Researcher: This site on the cadherin domain of human Cadherin-18 mixes acidic and basic side chains with exposed hydrophobic ones, so a nanobody faces both charge and shape. Numbering is sequential along each chain.

Target: GWVWNQFFVLEEHMGPDPQYVGKLHSNSDKGDGSVKYILTGEGAGTIFIIDDTTGDIHSTKSLDREQKTHYVLHAQAIDRRTNKPLEPESEFIIKVQDINDNAPKF

Starting nanobody: QVQLVESGGGLVQVGGSLRLSCVVSGSISDILLMGWYRQAPGKRREMVADILSDGDTNYAGSVKGRFTISRDNAKKTSYLQMNNVKPEDTGVYYCRLLSSGGYWGQGTQVTVSS

Here is the predicted structure of the unmutated complex.
Amino acid sequence: GWVWNQFFVLEEHMGPDPQYVGKLHSNSDKGDGSVKYILTGEGAGTIFIIDDTTGDIHSTKSLDREQKTHYVLHAQAIDRRTNKPLEPESEFIIKVQDINDNAPKF
Amino acid sequence: QVQLVESGGGLVQVGGSLRLSCVVSGSISDILLMGWYRQAPGKRREMVADILSDGDTNYAGSVKGRFTISRDNAKKTSYLQMNNVKPEDTGVYYCRLLSSGGYWGQGTQVTVSS
């Protein structure tokens, strides 16, 4: 099954490379390339790009929390050979964080 | 066994106000997102507003400054306050939520008359 419902991304990414967001992972994925990860929903394919083999998601654009505080997306994992779902489709959120709203300090 | 029931829809004059409510019943906890979508005849369903459990909100550009979403976590209820309504706000308004899964209500009609 799926083990998450929320990922985070920092607004106003300054670097030249895409910002890493997180990784979709199915417990059915044995690391042999048999699983295809599919990302749909708000910003999928334009703002958020997935590696359909590894499940890694990157943000390709600088984000502005004043414009949009979160994105609602859908995750699918399918068997490449059979095209059958390996997991129920799951809905999740990518939340845009202010630089000052990074992980809590203790 | 989870049900979402919208209420508060109806006829409203241009420039007027209307408040929609969505009550969630059944065994559900940790509601991450509550939201409202709408669909006008012949158009695709579009997001209007949503609110996370921590209070963060998003609004469609066409409703910013006119509509306000809020939620009462204890009552498992979301509210959409619609002010200064326009003819283009006419449509069926659907409540939704996200927890471990996603859920939708049956919809409530809002009609803005001039």

How do they meet?

Modeller: All structures and binding effects here are computed, with no experimental measurement behind them. The binder's CDR2 faces the target's Arg65, Thr69, His70 and Lys95. CDR1 and CDR3 share the target's Ile93, and CDR3 also reaches Glu91.

Researcher: What does L32Y/L33F/D56S/N58V do to the binder?

Modeller: Predicted affinity is much lower, with no reliable placement. The leucines originally lie against the target's Ile93, Asp56 forms salt bridges with Arg65 and Lys95, and Asn58 hydrogen-bonds to Thr69 and His70. Added bulk or lost polar bonds could be responsible.

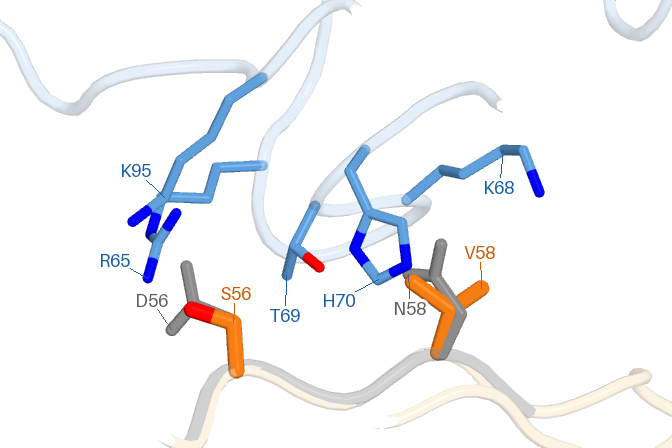
N58V and D56S laid onto the earlier pose near target Arg65, Thr69, His70 and Lys95, with old side chains gray, new ones orange and target residues blue. Here and below, any dashes link polar atoms that lie close in one sampled model; some don't hold up in repeat predictions, and the text doesn't count them.

Researcher: And G102N, in CDR3?

Modeller: It is predicted to be tolerated, leaving the starting design as the current lead. Glycine only grazes the target's Glu91, while asparagine hydrogen-bonds to it. An exposed bond may gain little over bonding to water.

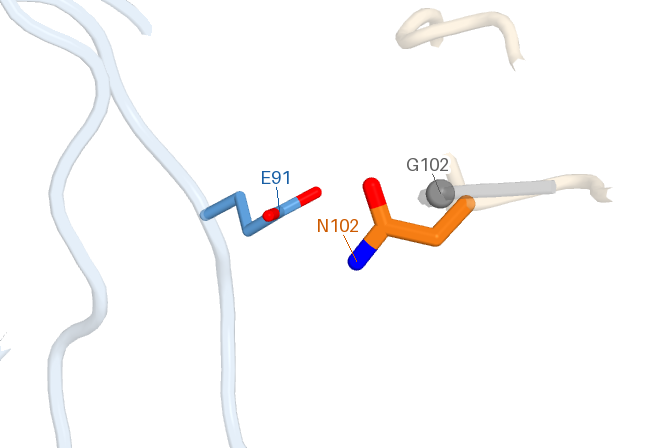
G102N beside target Glu91.

Researcher: What about L33K?

Modeller: This candidate comes out far behind in the prediction. Leu33 rests on the target's Ile93, and with lysine no dependable pose emerges. A charge is probably costly against that hydrophobic strand.

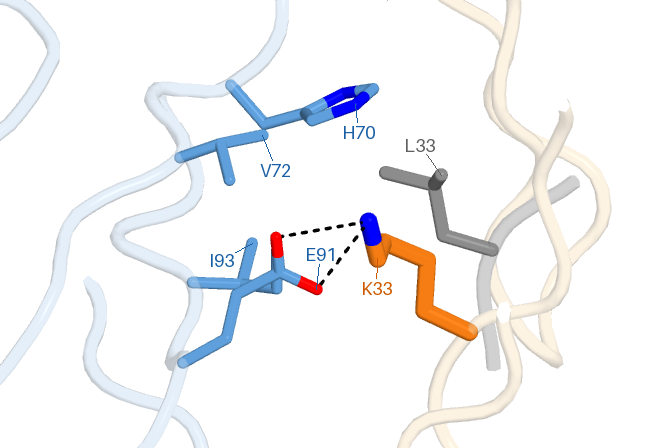
L33K with target His70, Val72, Glu91 and Ile93.

Researcher: How does D56Q fare?

Modeller: It is predicted to be severely damaging, and the binding geometry becomes uncertain. Glutamine is longer and neutral, so it cannot reproduce aspartate's salt bridges to the target's Arg65 and Lys95. That pairing likely anchors CDR2.

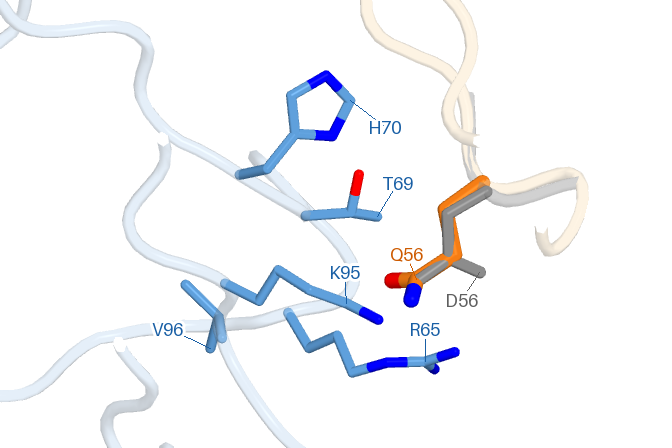
D56Q with target Arg65, Thr69 and Lys95.

Researcher: And L32T/L52F/L98I/G102S?

Modeller: It is far inferior by the score and cannot be placed with confidence. In the current lead, Leu32 and Leu98 touch the target's Ile93, and Leu52 meets His70 and Lys95. Reshaping them together may spoil the fit, though no single mutation can be blamed.

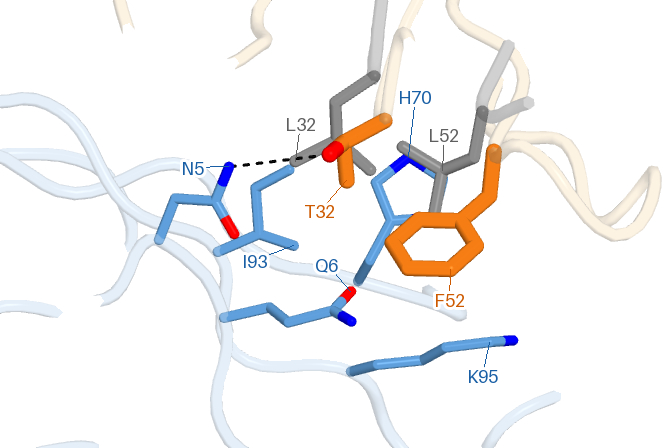
L52F and L32T with target Gln6, His70, Ile93 and Lys95.

Researcher: What happens with R96A?

Modeller: Predicted affinity is lower. Arg96's salt bridge to the target's Glu91 disappears, and the binder's Leu98 leaves Ile93. A new backbone hydrogen bond from Ser99 to Glu91 apparently does not compensate.

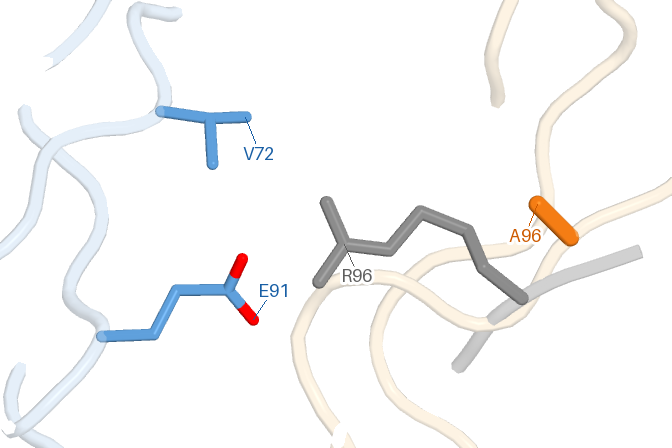
R96A near target Val72 and Glu91.

Researcher: And R96Y?

Modeller: That also comes out behind in the prediction. Tyrosine only brushes the target's Glu91, although the binder's Leu98 gains contact with Phe92. Both replacements leave Glu91 without its positive partner, a plausible shared cause.

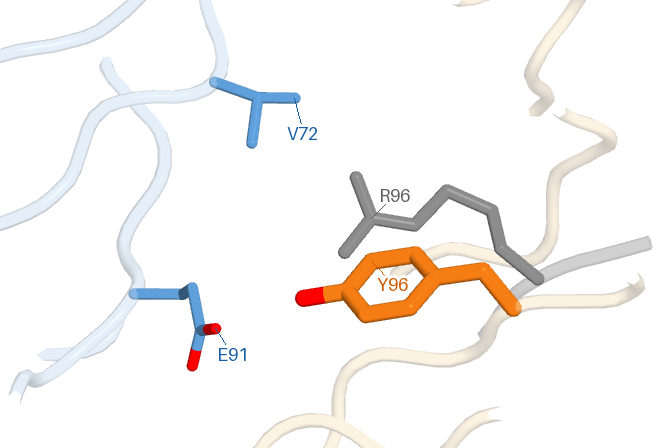
R96Y near target Val72 and Glu91.

Researcher: What of D56E/R96K/L98Y/S99I?

Modeller: The combination is predicted to be highly damaging and yields no trustworthy pose. The charges that paired with the target's Arg65, Lys95 and Glu91 survive, but their reach changes, while CDR3 grows bulkier near Ile93. Keeping the charges is not sufficient here.

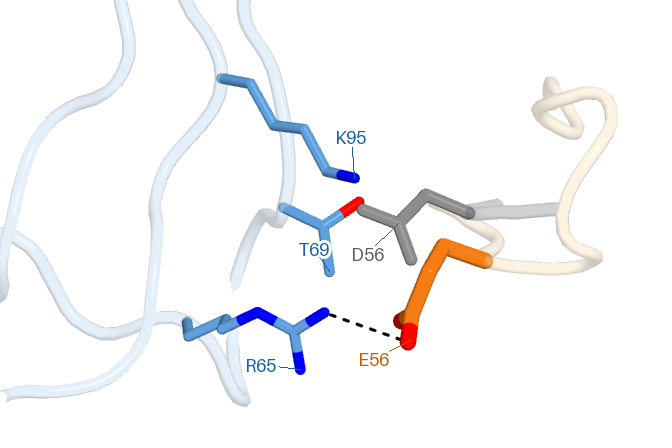
D56E with target Arg65, Thr69 and Lys95.

Researcher: How about L52K?

Modeller: Predicted affinity is far lower, and the pose is unresolved. Leucine sits against the target's His70 and Lys95. Lysine would bring a positive charge beside Lys95, so repulsion is a reasonable inference.

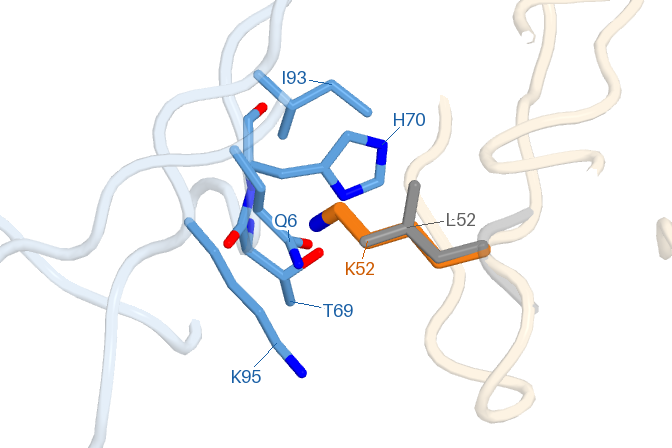
L52K laid onto the earlier pose near target His70, Ile93 and Lys95.

Researcher: And L52M/T57N/N58Q/G102K?

Modeller: It comes out ahead in the prediction and becomes the current lead. Met52 keeps contact with the target's His70 and trades Lys95 for Ile93. Asn57 loses threonine's backbone bond to Thr69, while the longer Gln58 hydrogen-bonds to Lys68 and His70 instead of Thr69 and His70. Lys102 lightly touches His74 and Glu91. The flexible side chains may fit better, but the credit belongs to the set.

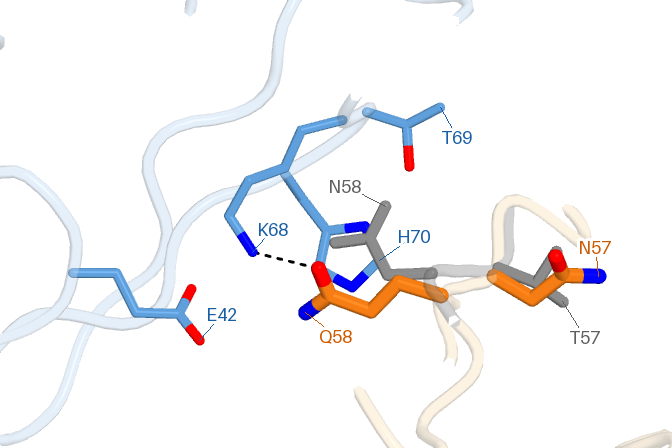
N58Q and T57N with target Lys68, Thr69 and His70.

Researcher: From there, what does D30S/M52L/N57T/Q58M do?

Modeller: It is inferior by the score. Leu52 and Thr57 recover their original contacts, and position 30 stays off the target. Met58 lies along the target's Lys68, Thr69 and His70 but lacks glutamine's hydrogen bonds. That loss may matter, as may the lost contact between Met52 and Ile93.

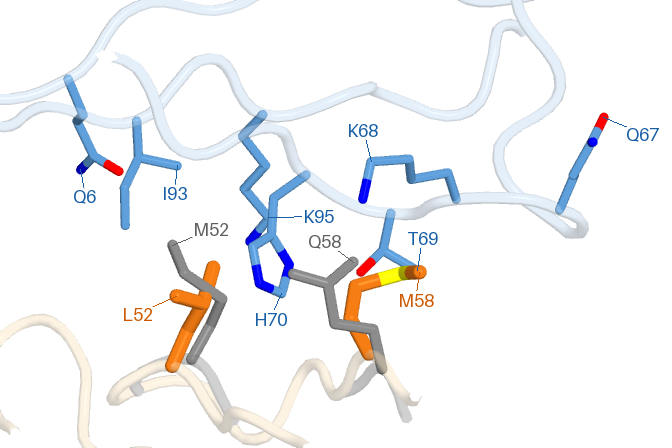
Q58M and M52L with target Lys68, Thr69, His70, Ile93 and Lys95.

Researcher: What about I28V?

Modeller: Predicted affinity is essentially unchanged, so the current lead stays. Neither side chain makes lasting contact with the target, which may be why trimming this CDR1 residue matters little.

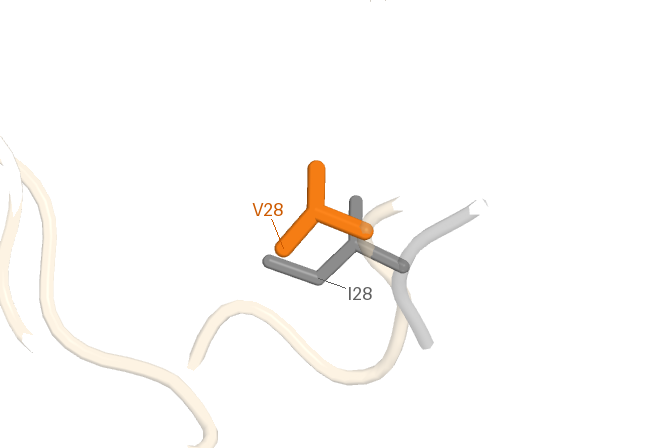
I28V, with no target residue close enough to be drawn.

Researcher: And L33Q/M52W/Q58D/L98R?

Modeller: This candidate falls far behind in the prediction, without a credible pose. It puts polar or charged groups where leucines flank the target's Ile93, a bulky ring in place of Met52, and a short acid where Gln58 bonded to Lys68 and His70. Any of these could disrupt the interface.

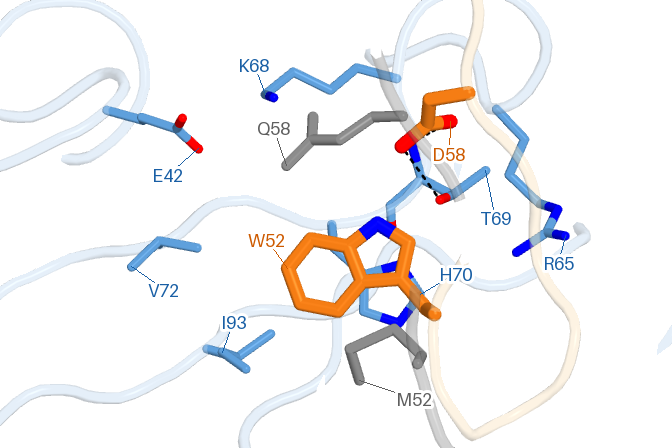
Q58D and M52W with target Lys68, Thr69, His70 and Ile93.

Researcher: How does R96S fare?

Modeller: It is predicted to be advantageous and becomes the current lead. Serine gives up arginine's salt bridge and makes no persistent target contact, but the binder's Lys102 now pairs with the target's Glu91, and Met52 adds contact with Lys95. The alanine and tyrosine candidates had glycine at 102, so removing arginine may pay only when another cation can take over. Serine without Lys102 is untested.

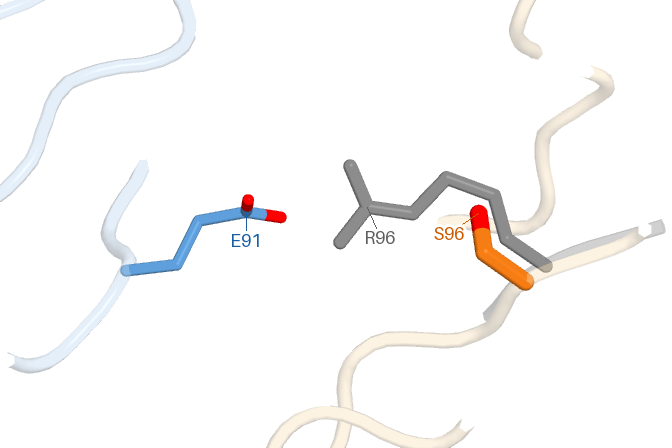
R96S near target Glu91.

Researcher: What happens with D54M?

Modeller: Predicted affinity is much lower. Aspartate's salt bridge to the target's Lys95 vanishes, and methionine finds no stable partner. The binder's Leu33 also replaces Leu32 against Ile93, suggesting that the charge pair helps position the whole interface.

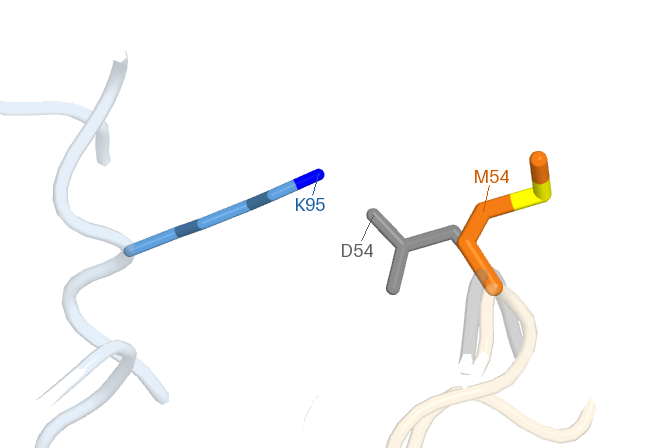
D54M near target Lys95.

Researcher: And L32T/D54S/L98M/S100G?

Modeller: It is far inferior by the score. Thr32 only skims the target's Gln6 and Ile93, and both Ser54 and Asp56 lose their links to Lys95. Gly100 grazes Ser90 where serine grazed Asn5, and Ser99's backbone bond to Asn5 goes. Met98 adds contact with Phe92 and Leu33 with Ile93, apparently too little to offset the losses.

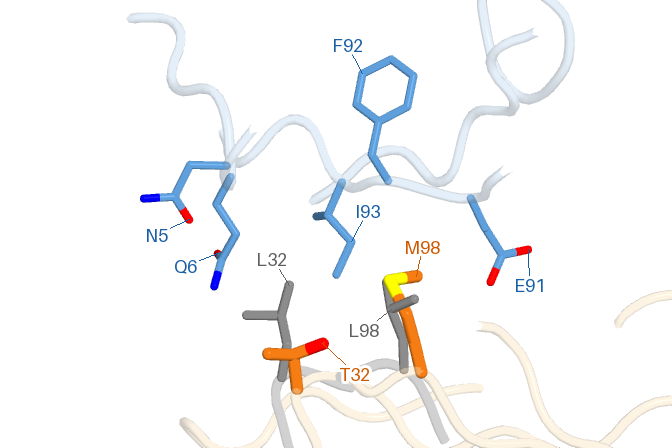
L98M and L32T with target Gln6, Glu91, Phe92 and Ile93.

Researcher: What about L32I/D56S/L98D/S99L?

Modeller: It is predicted to be very damaging, with no convincing placement. Serine removes the charge facing the target's Arg65 and Lys95, while Asp98 would put an acid beside Glu91 and the hydrophobic Ile93. Both are plausible causes, though the other mutations may contribute.

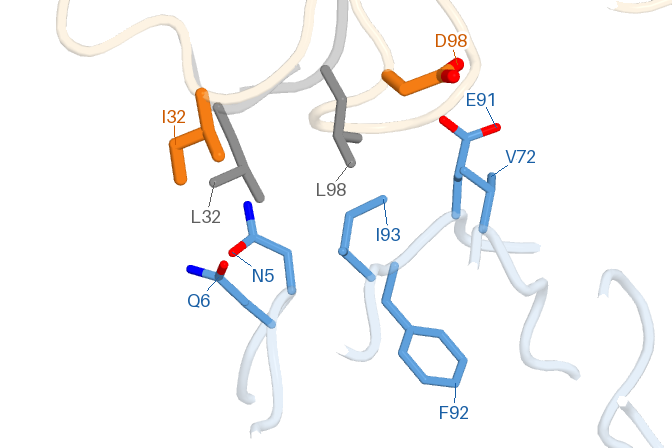
L98D and L32I laid onto the earlier pose near target Gln6, Glu91 and Ile93.

Researcher: Which design is best overall?

Modeller: The one carrying L52M/T57N/N58Q/R96S/G102K. It comes out far ahead of the start in the prediction, with moderate confidence in its interface.

Final nanobody: QVQLVESGGGLVQVGGSLRLSCVVSGSISDILLMGWYRQAPGKRREMVADIMSDGDNQYAGSVKGRFTISRDNAKKTSYLQMNNVKPEDTGVYYCSLLSSGKYWGQGTQVTVSS

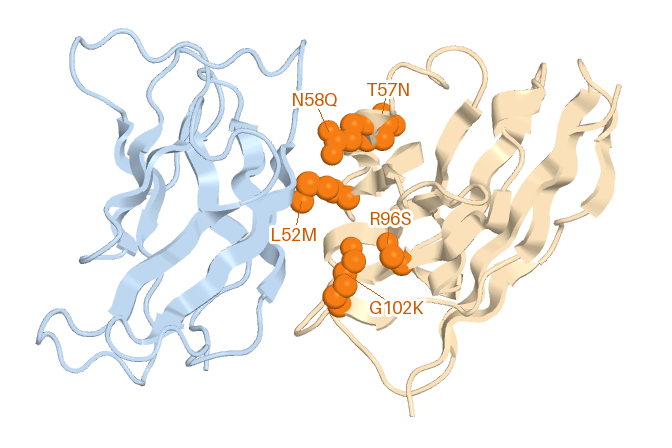
The final complex, with the target pale blue, the binder pale orange and side chains that differ from the start as orange spheres.

Researcher: What does this target want from a binder?

Modeller: The predictions favor aspartates at binder positions 54 and 56, facing the target's Lys95 and, for Asp56, Arg65. They favor aliphatic side chains around Ile93, supplied by Leu32, Met52 and Leu98, with Leu33 kept nearby. The target's His70 takes hydrogen bonds from the binder's Asp50 and Gln58, the latter also reaching Lys68. Glu91 appears to want a positive partner, best supplied here by Lys102 with serine at 96.

The predictions argue against neutralizing Asp54 or Asp56, putting lysine at 33 or 52, or leaving Glu91 unpaired. Aromatic rings at 32, 33, 52 and 98 also fare poorly, but appear only in combinations, so that warning is less certain.